The target is the bacterial flagellar protein FliJ.

Target sequence: MSKLDELKKRERELLYQLEDNGKEKYRTKELIETFEGYDRASHRYQNDLWEAAYQSRYAGQLEETLLQRNQLKNQILENLSYRMDDLKKEKFRLEGDLDAVYYERRKELEREEEKRHGH

Starting binder: MSLGDGAREGQKKLASTYKEIRAATDPELFIEFLKAEDRLAEILAEVLERREREERRRERRRRRRR

This is the structural model for those sequences.
């Protein structure tokens, strides 16, 4: 396999990885928006539940469960946010790698041209 | 719409994306979140049952005094 063939193969692999990165970013963004939408809808419900129960014998259980639920919600959103950050970093790395491959392909083509005309 | 219907509707929307959320975050965190949601629904049911029993007791006392 020639140097140019190896560089073309690497280019195709990087472009495929960039396409996958974009799909994963879009999917993760959709998941965040869906989960945040669910959480916003549930906040009104939680407030109504608290107003109904804060002076009842269930107030302690309710407060503890709301606290646990909201801590878990925040951890889930934080993990999805870390996923988005990782995908952004991966994109920058892949774009840099792709630029390097384009540069190496151009240099290899120039070397091939020089060999043909360099007599 | 009752107090529980909003949570039920939101859970239906989450069900269509459940596998993806679970794959994109710690599966144990998502399971524990759903357990906490179920516990809130149980507390609500208990609060509403108690309120209904108390209202029936007040109604019976008012009828006996007439």
């Amino acid at each position: 396999m020639s140097k140019l063939d190896e560089l073309k193969k690497r280019e195709r692999e990087l472009l495929y990885q960039l396409e996958d990165n974009g799909k994963e970013k879009y999917r993760t963004k959709e998941l965040i928006e869906t989960f945040e939408g669910y959480d916003r809808a549930s906040h009104r419900y939680q407030n109504d539940l608290w107003e109904a129960a804060y002076q009842s014998r269930y107030a302690g259980q309710l407060e503890e469960t709301l606290l646990q639920r909201n801590q878990l919600k925040n951890q889930i959103l934080e993990n999805l946010s870390y996923r988005m950050d990782d995908l952004k970093k991966e994109k920058f790395r892949l774009e840099g790698d792709l630029d390097a491959v384009y540069y190496e392909r151009r240099k290899e083509l120039e070397r091939e041209e020089e060999k043909r005309h360099g007599h | 719409m009752s107090l529980g219907d909003g949570a039920r509707e939101g859970q239906k929307k989450l069900a269509s994306t459940y596998k993806e959320i679970r794959a994109a975050t710690d599966p144990e965190l998502f399971i524990e979140f759903l357990k906490a949601e179920d516990r809130l629904a149980e507390i609500l049911a208990e609060v509403l049952e108690r309120r209904e029993r108390e209202e029936r007791r007040r109604e019976r006392r008012r009828r006996r005094r007439r």

All structures and binding effects here are predictions from modelled interfaces, and none has been measured.

The first variant puts Leu29Phe, Phe33Met and Ile43Tyr into the binder's second helix and is predicted to be strongly deleterious. In the starting design, Leu29 rests on target Leu72, Gln75 and Ile76, and Ile43 on target Gln61 and Leu62. Phe33 sits among target Phe35, Tyr38, Arg69, Leu72, Lys73 and Ile76. The variant has no reliable pose, so I can only suggest that losing this central ring, or adding bulk elsewhere, spoils the fit. The starting design remains the current lead.

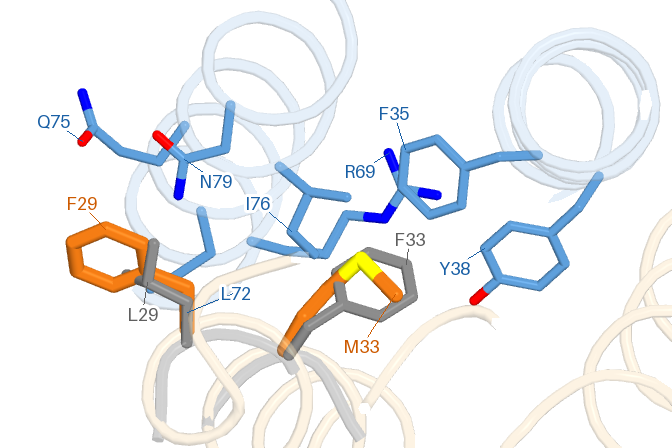
Phe33Met and Leu29Phe near target Phe35, Tyr38, Leu72 and Ile76, with old side chains gray, new ones orange and target residues blue. Dashes in these pictures mark polar contacts in a single prediction; a bond that most other predictions lack is treated as absent in the text.

Phe30Leu, Ile43Met and Arg51Val, all in the second helix, also give a strongly deleterious prediction. Binder Phe30 only grazes target Phe35 and Ile76, while Arg51 touches target Ala52. Methionine swaps the branched shape of Ile43 for a flexible chain, which could matter, but the model cannot place this binder with confidence.

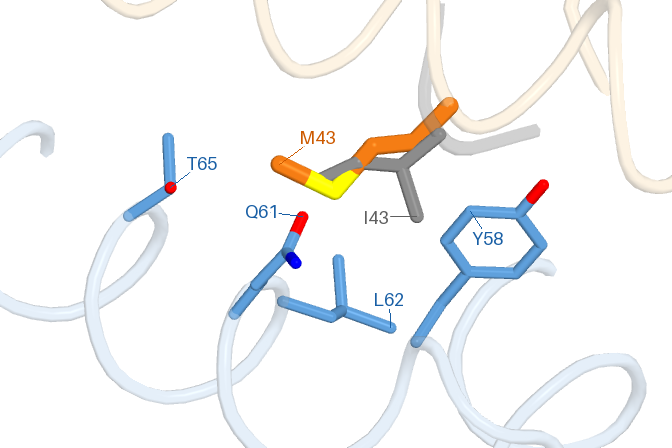
Ile43Met beside target Tyr58, Gln61, Leu62 and Thr65.

Combining Thr25Leu in the binder's loop with Arg50Tyr in its second helix is predicted to be neutral. Position 25 trades a hydrogen bond to target Asn79 for nonpolar contact with target Ile76 and Leu80. Tyrosine removes a positive charge close to target Arg57 but hardly reaches target Tyr58. Gains and losses may cancel, and neither mutation is kept.

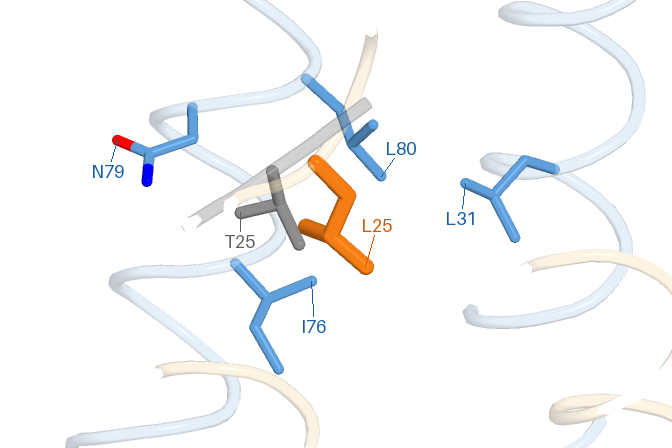
Thr25Leu with target Leu31, Ile76, Asn79 and Leu80.

Glu37Leu, Glu46Tyr and Arg51Leu in the second helix are predicted to be highly deleterious. Binder Glu37 normally hydrogen-bonds to target Tyr38 and forms a salt bridge with target Arg69, and leucine can do neither. That is a plausible cause, though Glu46, which lies against target Tyr58, changes too, and there is no trustworthy pose to inspect.

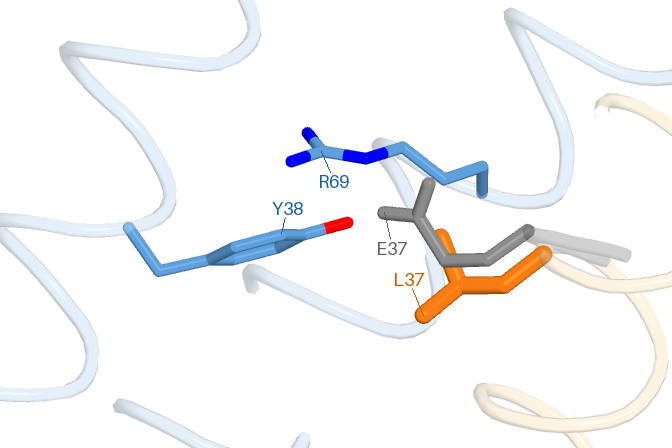
Glu37Leu next to target Tyr38 and Arg69.

For Glu20Phe, Glu37Asp and Leu40Phe, the predicted effect is again strongly deleterious. In the current lead, Glu20 on the first helix touches target Leu31, and Leu40 fits against target Leu49, Thr65 and Leu66. Aspartate keeps the charge at 37 but may be too short for its partners, while a ring may crowd position 40. No convincing complex emerges to test either idea.

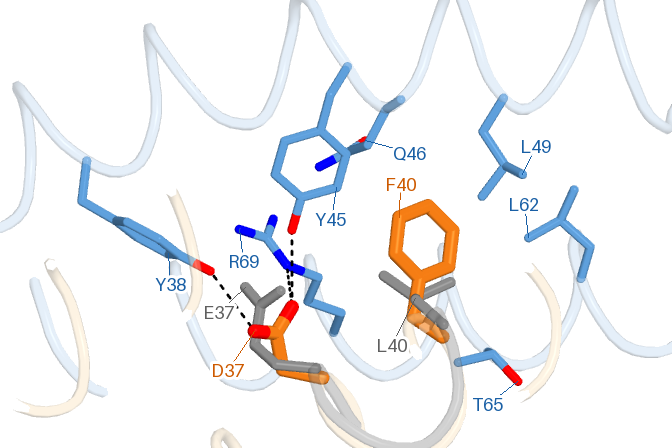
Leu40Phe and Glu37Asp among target Tyr38, Tyr45, Leu49, Thr65 and Arg69.

A variant with Leu14Asp, Glu20Val and Leu29Tyr comes out as severely deleterious in the prediction. Leu14, on the binder's first helix, lies against target Phe35 and Tyr38, where a carboxylate would probably be costly to shield from water. Position 29 also receives a ring again. The binding mode is too uncertain to separate these effects.

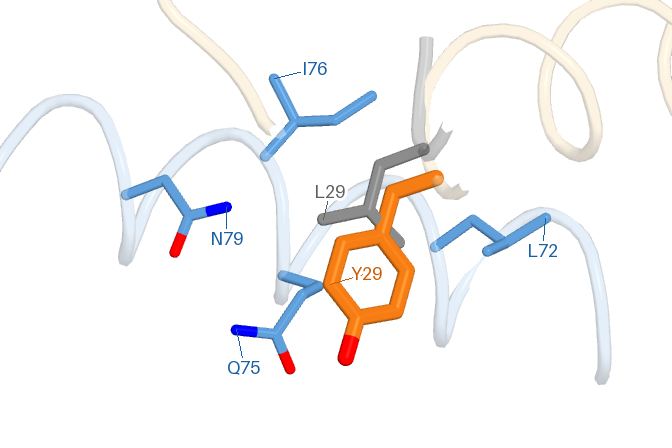
Leu29Tyr facing target Leu72, Gln75, Ile76 and Asn79.

Gly10Leu and Ile21Leu in the first helix, with Leu44Thr in the second, are predicted to be beneficial. Glycine hardly meets target Tyr38, whereas Leu10 fills the space along target Tyr38, Ala41, Ser42 and Tyr45. Leucine also favors a helix more than glycine does. Binder Leu21 keeps target Leu31 and adds Phe35, and Thr44 gives up target Leu49 but hydrogen-bonds to target Tyr45. Filling the gap at 10 is an appealing explanation, although no mutation is tested alone. All three enter the current lead.

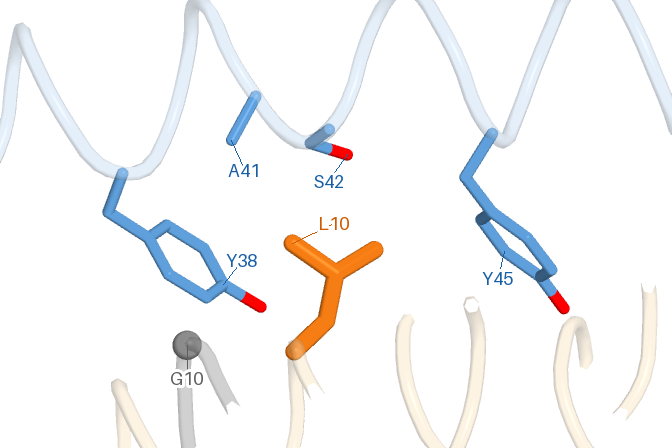
Gly10Leu alongside target Tyr38, Ala41, Ser42 and Tyr45.

On that background, Leu3Gln with Ala36Ser is predicted to be deleterious. Leu3, near the binder's N-terminus, covers target Tyr45, Asp48 and Leu49, but glutamine retains only Tyr45. Serine in the second helix touches target Arg69 just as alanine does. The lost nonpolar cover is the more visible change, and the backbone of binder Leu40 also loses a hydrogen bond to target Tyr45.

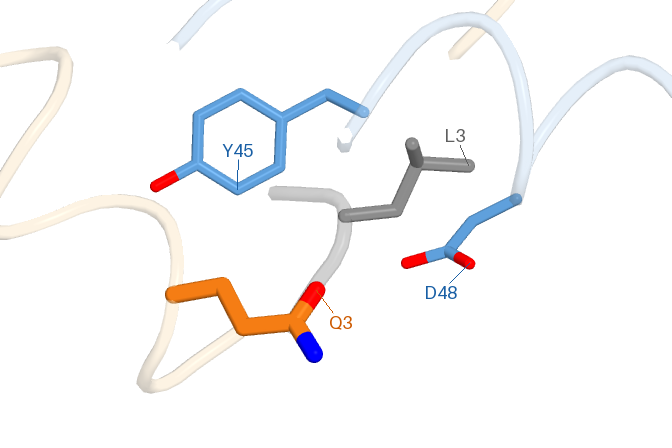
Leu3Gln near target Tyr45 and Asp48, with the old binder overlaid on the new pose.

The model rates Leu3Asn plus Leu29Ser as deleterious too. Binder Asn3 finds no stable partner, and Ser29 only skims target Gln75 and Ile76, which leucine contacts properly. Binder Ala7 and Leu10 both lose target Tyr45, suggesting that the start of the first helix loosens.

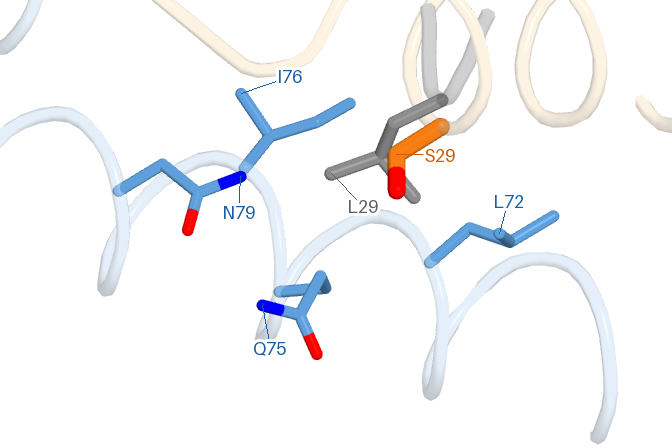
Leu29Ser opposite target Leu72, Gln75, Ile76 and Asn79.

Leu3Met, Asp26Glu and Leu40Met make a variant that is predicted to be deleterious. Binder Met3 keeps leucine's partners, and loop residue 26 stays at the fringe of target Asn79. Met40 retains target Leu66 and reaches Tyr45, Gln46 and Arg69, but loses Thr65 and the backbone hydrogen bond to Tyr45. The contacts don't clearly explain the decline, though methionine's flexibility may carry a cost.

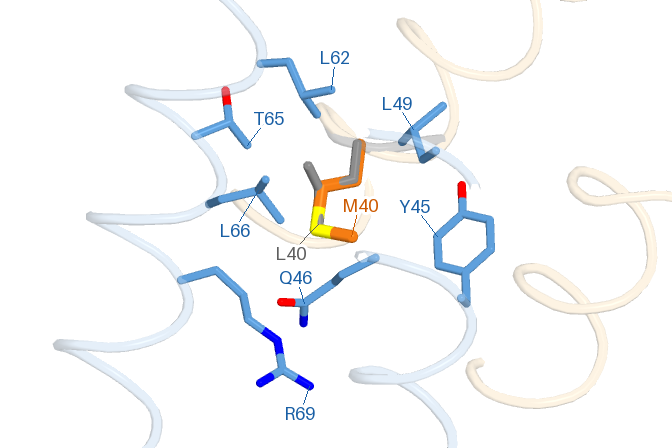
Leu40Met among target Tyr45, Gln46, Thr65, Leu66 and Arg69.

Pairing Leu21Gln with Arg50Tyr gives a deleterious prediction. Binder Gln21 keeps target Leu31 but exchanges Phe35 for Arg27, and Tyr50 makes no lasting contact. Farther away, binder Leu3 loses target Asp48 and Leu49. Since Arg50Tyr appeared earlier in a neutral variant, I suspect the polar side chain at 21.

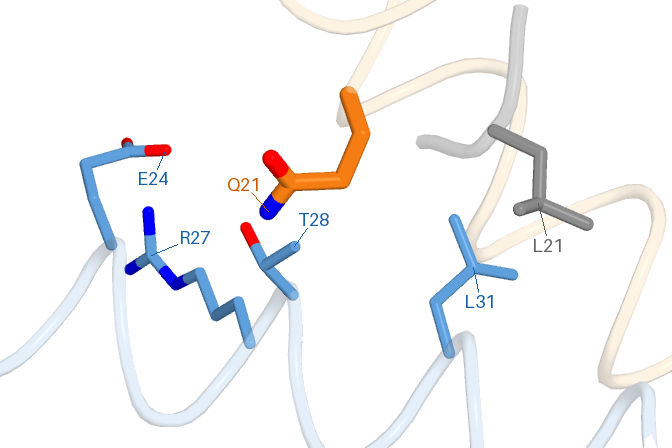
Leu21Gln near target Arg27 and Leu31, with the old binder superimposed on the new pose.

Leu14Glu, Ile43Met and Glu46Phe together are predicted to be strongly deleterious. Binder Glu14 loses leucine's contact with target Tyr38, and Leu3 and Ala7 shed contacts as well. Met43 keeps target Gln61 and Leu62 and adds Thr65, while Phe46 stays against target Tyr58 without glutamate's hydrogen bond. Both acids tried at 14 fit the idea that this aromatic surface needs a nonpolar partner, but each comes with other mutations.

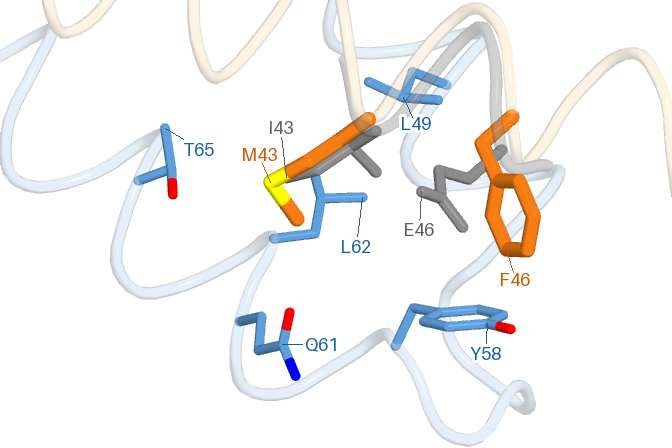
Ile43Met and Glu46Phe beside target Tyr58, Gln61, Leu62 and Thr65.

With Thr17Leu and Leu29Thr, the predicted effect is beneficial. On the binder's first helix, Thr17 touches only target Thr34, while leucine extends to Phe35 and Tyr38. Binder Thr29 makes just glancing contact around target Gln75 and Ile76. The gain therefore probably comes from covering the aromatic patch, and leucine at 29 is evidently dispensable here. Both mutations join the current lead.

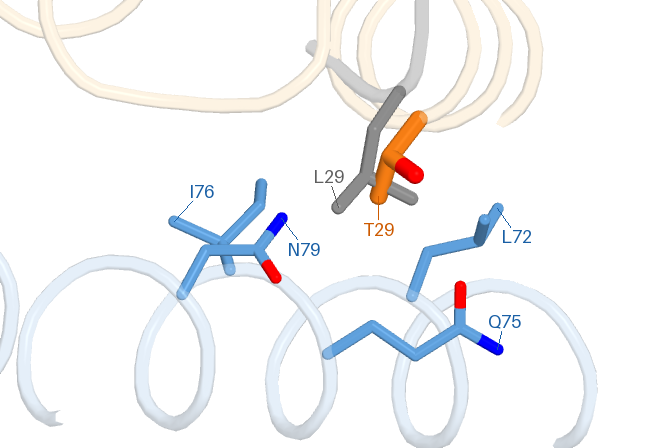
Leu29Thr with target Leu72, Gln75, Ile76 and Asn79.

Adding Lys13Arg, Thr25Val and Ala36Arg is predicted to be beneficial. Binder Arg13 keeps target Tyr38 and gains a hydrogen bond to the backbone of target Gly37. Val25 gives up threonine's hydrogen bond but nestles against target Ile76, Asn79 and Leu80, while the backbone of binder Asp26 now bonds to Asn79. Where Ala36 touches only target Arg69, arginine stretches along target Thr65, Gln68, Arg69 and Leu72 and hydrogen-bonds to Gln68. Its long stem and polar tip seem suited to this mixed surface. Binder Arg39 switches its hydrogen bond from target Gln68 to Gln61. Any of the three mutations could contribute, and this becomes the current lead.

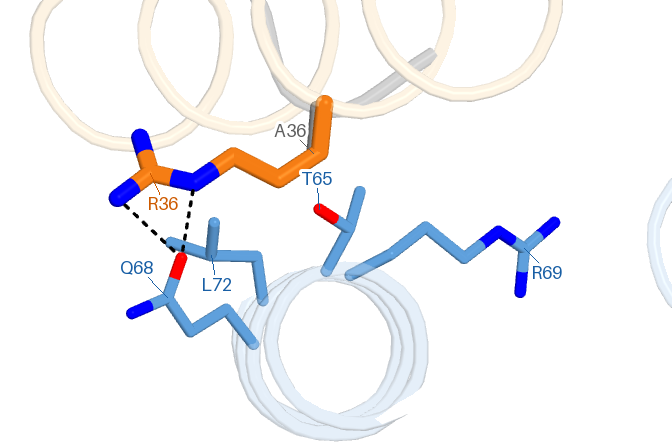
Ala36Arg along target Thr65, Gln68, Arg69 and Leu72.

Phe33Tyr with Arg51Ala is neutral by prediction and is not carried forward. Binder Tyr33 keeps most of phenylalanine's neighbors, losing target Tyr38 and gaining a hydrogen bond to target Arg69. Ala51 no longer reaches target Ala52. Keeping a ring at 33 may be what matters, and the contact at 51 looks expendable.

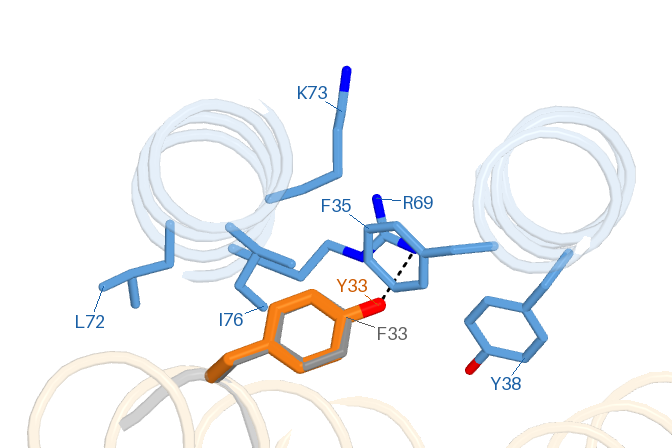
Phe33Tyr surrounded by target Phe35, Tyr38, Arg69, Leu72, Lys73 and Ile76.

Arg36Leu, Leu40Val and Thr44Tyr, along the second helix, are predicted to be deleterious. Binder Leu36 loses target Thr65 and the bond to Gln68, and the shorter Val40 retains only target Leu66. Tyr44 touches target Leu49 instead of Tyr45. Both hydrogen bonds from this stretch to target Tyr45 disappear, so the cost may well be shared.

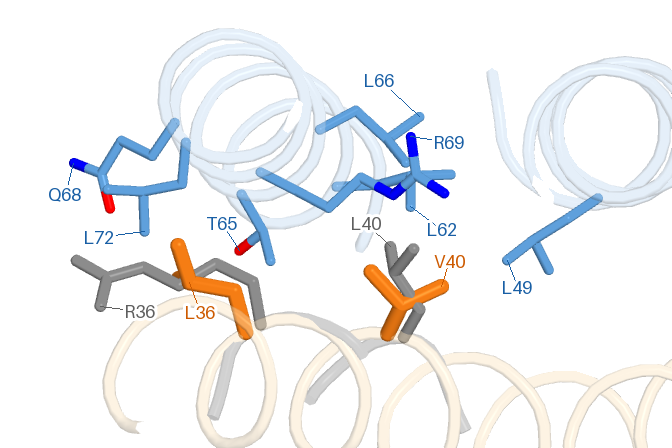
Arg36Leu and Leu40Val facing target Thr65, Leu66, Gln68, Arg69 and Leu72.

The prediction for Ala24Ile with Arg51Leu is neutral, so the current lead stays. At the end of the binder's first helix, Ile24 reaches target Leu80 and Arg83, but neighboring Val25 loses Leu80, so one may simply replace the other. Leu51 has no consistent contact. Its tolerance here suggests that the other mutations caused the drop in the earlier Arg51Leu variant.

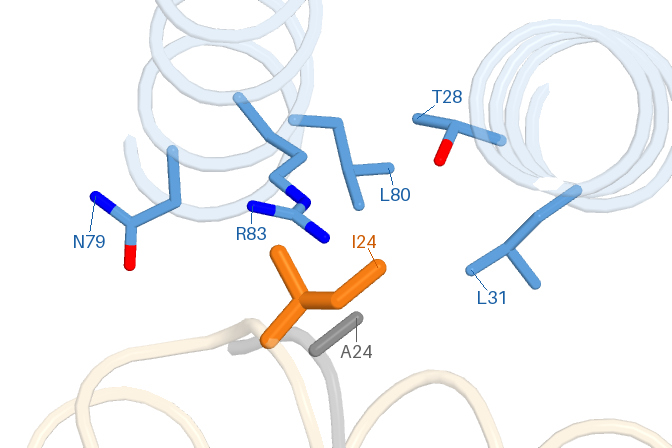
Ala24Ile near target Leu31, Asn79, Leu80 and Arg83.

Leu3Arg, Val25Leu and Glu46Tyr are predicted to be strongly deleterious in combination. Binder Arg3 holds only target Tyr45, and Leu10 loses target Ala41, Ser42 and Tyr45. Leu25 shifts from target Ile76 and Asn79 toward Arg83, while Tyr46 still touches target Tyr58. Leucine at 25 appeared in a neutral variant before, so a disturbed first helix seems the likelier cause, although every ring tried at 46 also accompanies a large drop.

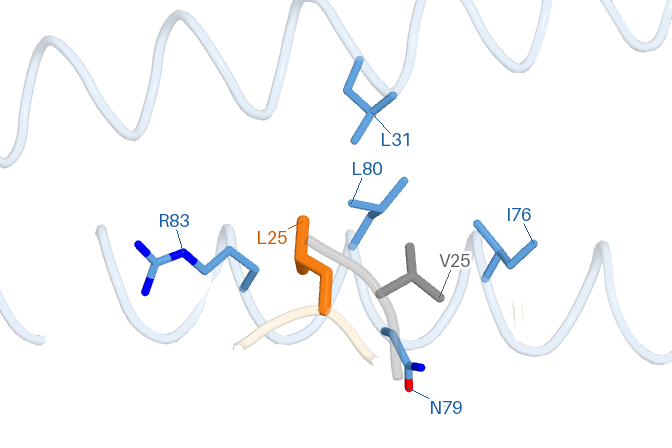
Val25Leu with target Ile76, Asn79, Leu80 and Arg83.

Two tyrosines, Leu10Tyr and Leu40Tyr, give a strongly deleterious prediction. Binder Tyr10 keeps target Tyr38, Ser42 and Tyr45 but loses Ala41. Tyr40 lies among target Gln46, Leu49, Leu62 and Leu66, giving up Thr65 and the backbone bond to Tyr45. Both rings still find partners, so I infer a poorer shape match at one or both sites.

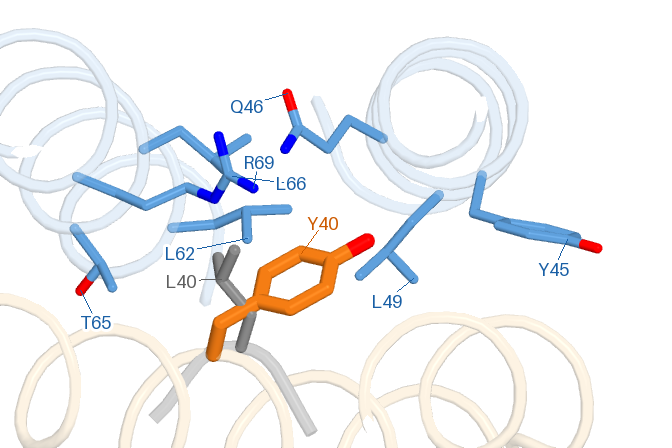
Leu40Tyr among target Tyr45, Gln46, Leu49, Leu62 and Leu66.

The best design overall carries Gly10Leu, Lys13Arg, Thr17Leu, Ile21Leu, Thr25Val, Leu29Thr, Ala36Arg and Leu44Thr. It is predicted to be far better than the start, with a confidently modelled interface.

Final binder: MSLGDGARELQKRLASLYKELRAAVDPETFIEFLKREDRLAEITAEVLERREREERRRERRRRRRR

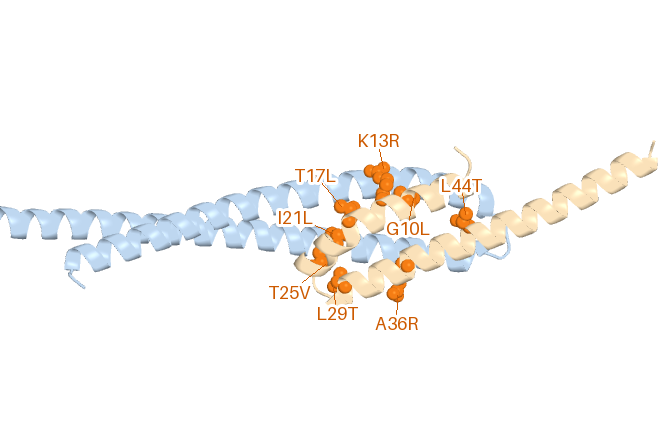
The whole final complex, with the target pale blue, the binder pale orange and side chains that differ from the start as orange spheres.

For FliJ, the predictions favor a stripe of leucines at binder positions 3, 10, 14, 17 and 21, covering the target from Leu31 through Phe35 and Tyr38 to Tyr45 and Leu49. Arg13 adds a backbone hydrogen bond beside that stripe, and Val25 meets target Ile76 and Leu80. On the second helix, they favor phenylalanine or tyrosine at 33, leucine at 40 and isoleucine at 43. The favored polar residues are binder Arg36 for target Gln68, Glu37 for target Tyr38 and Arg69, and Thr44 for target Tyr45.

Because the mutations come in groups, the cautions are inferences. The predictions argue against replacing Leu3 or Leu40, putting acids at 14 or glutamine at 21, shortening or neutralizing Glu37, and placing rings at 10, 29, 43, 44 or 46. Positions 50 and 51 appear to offer little gain.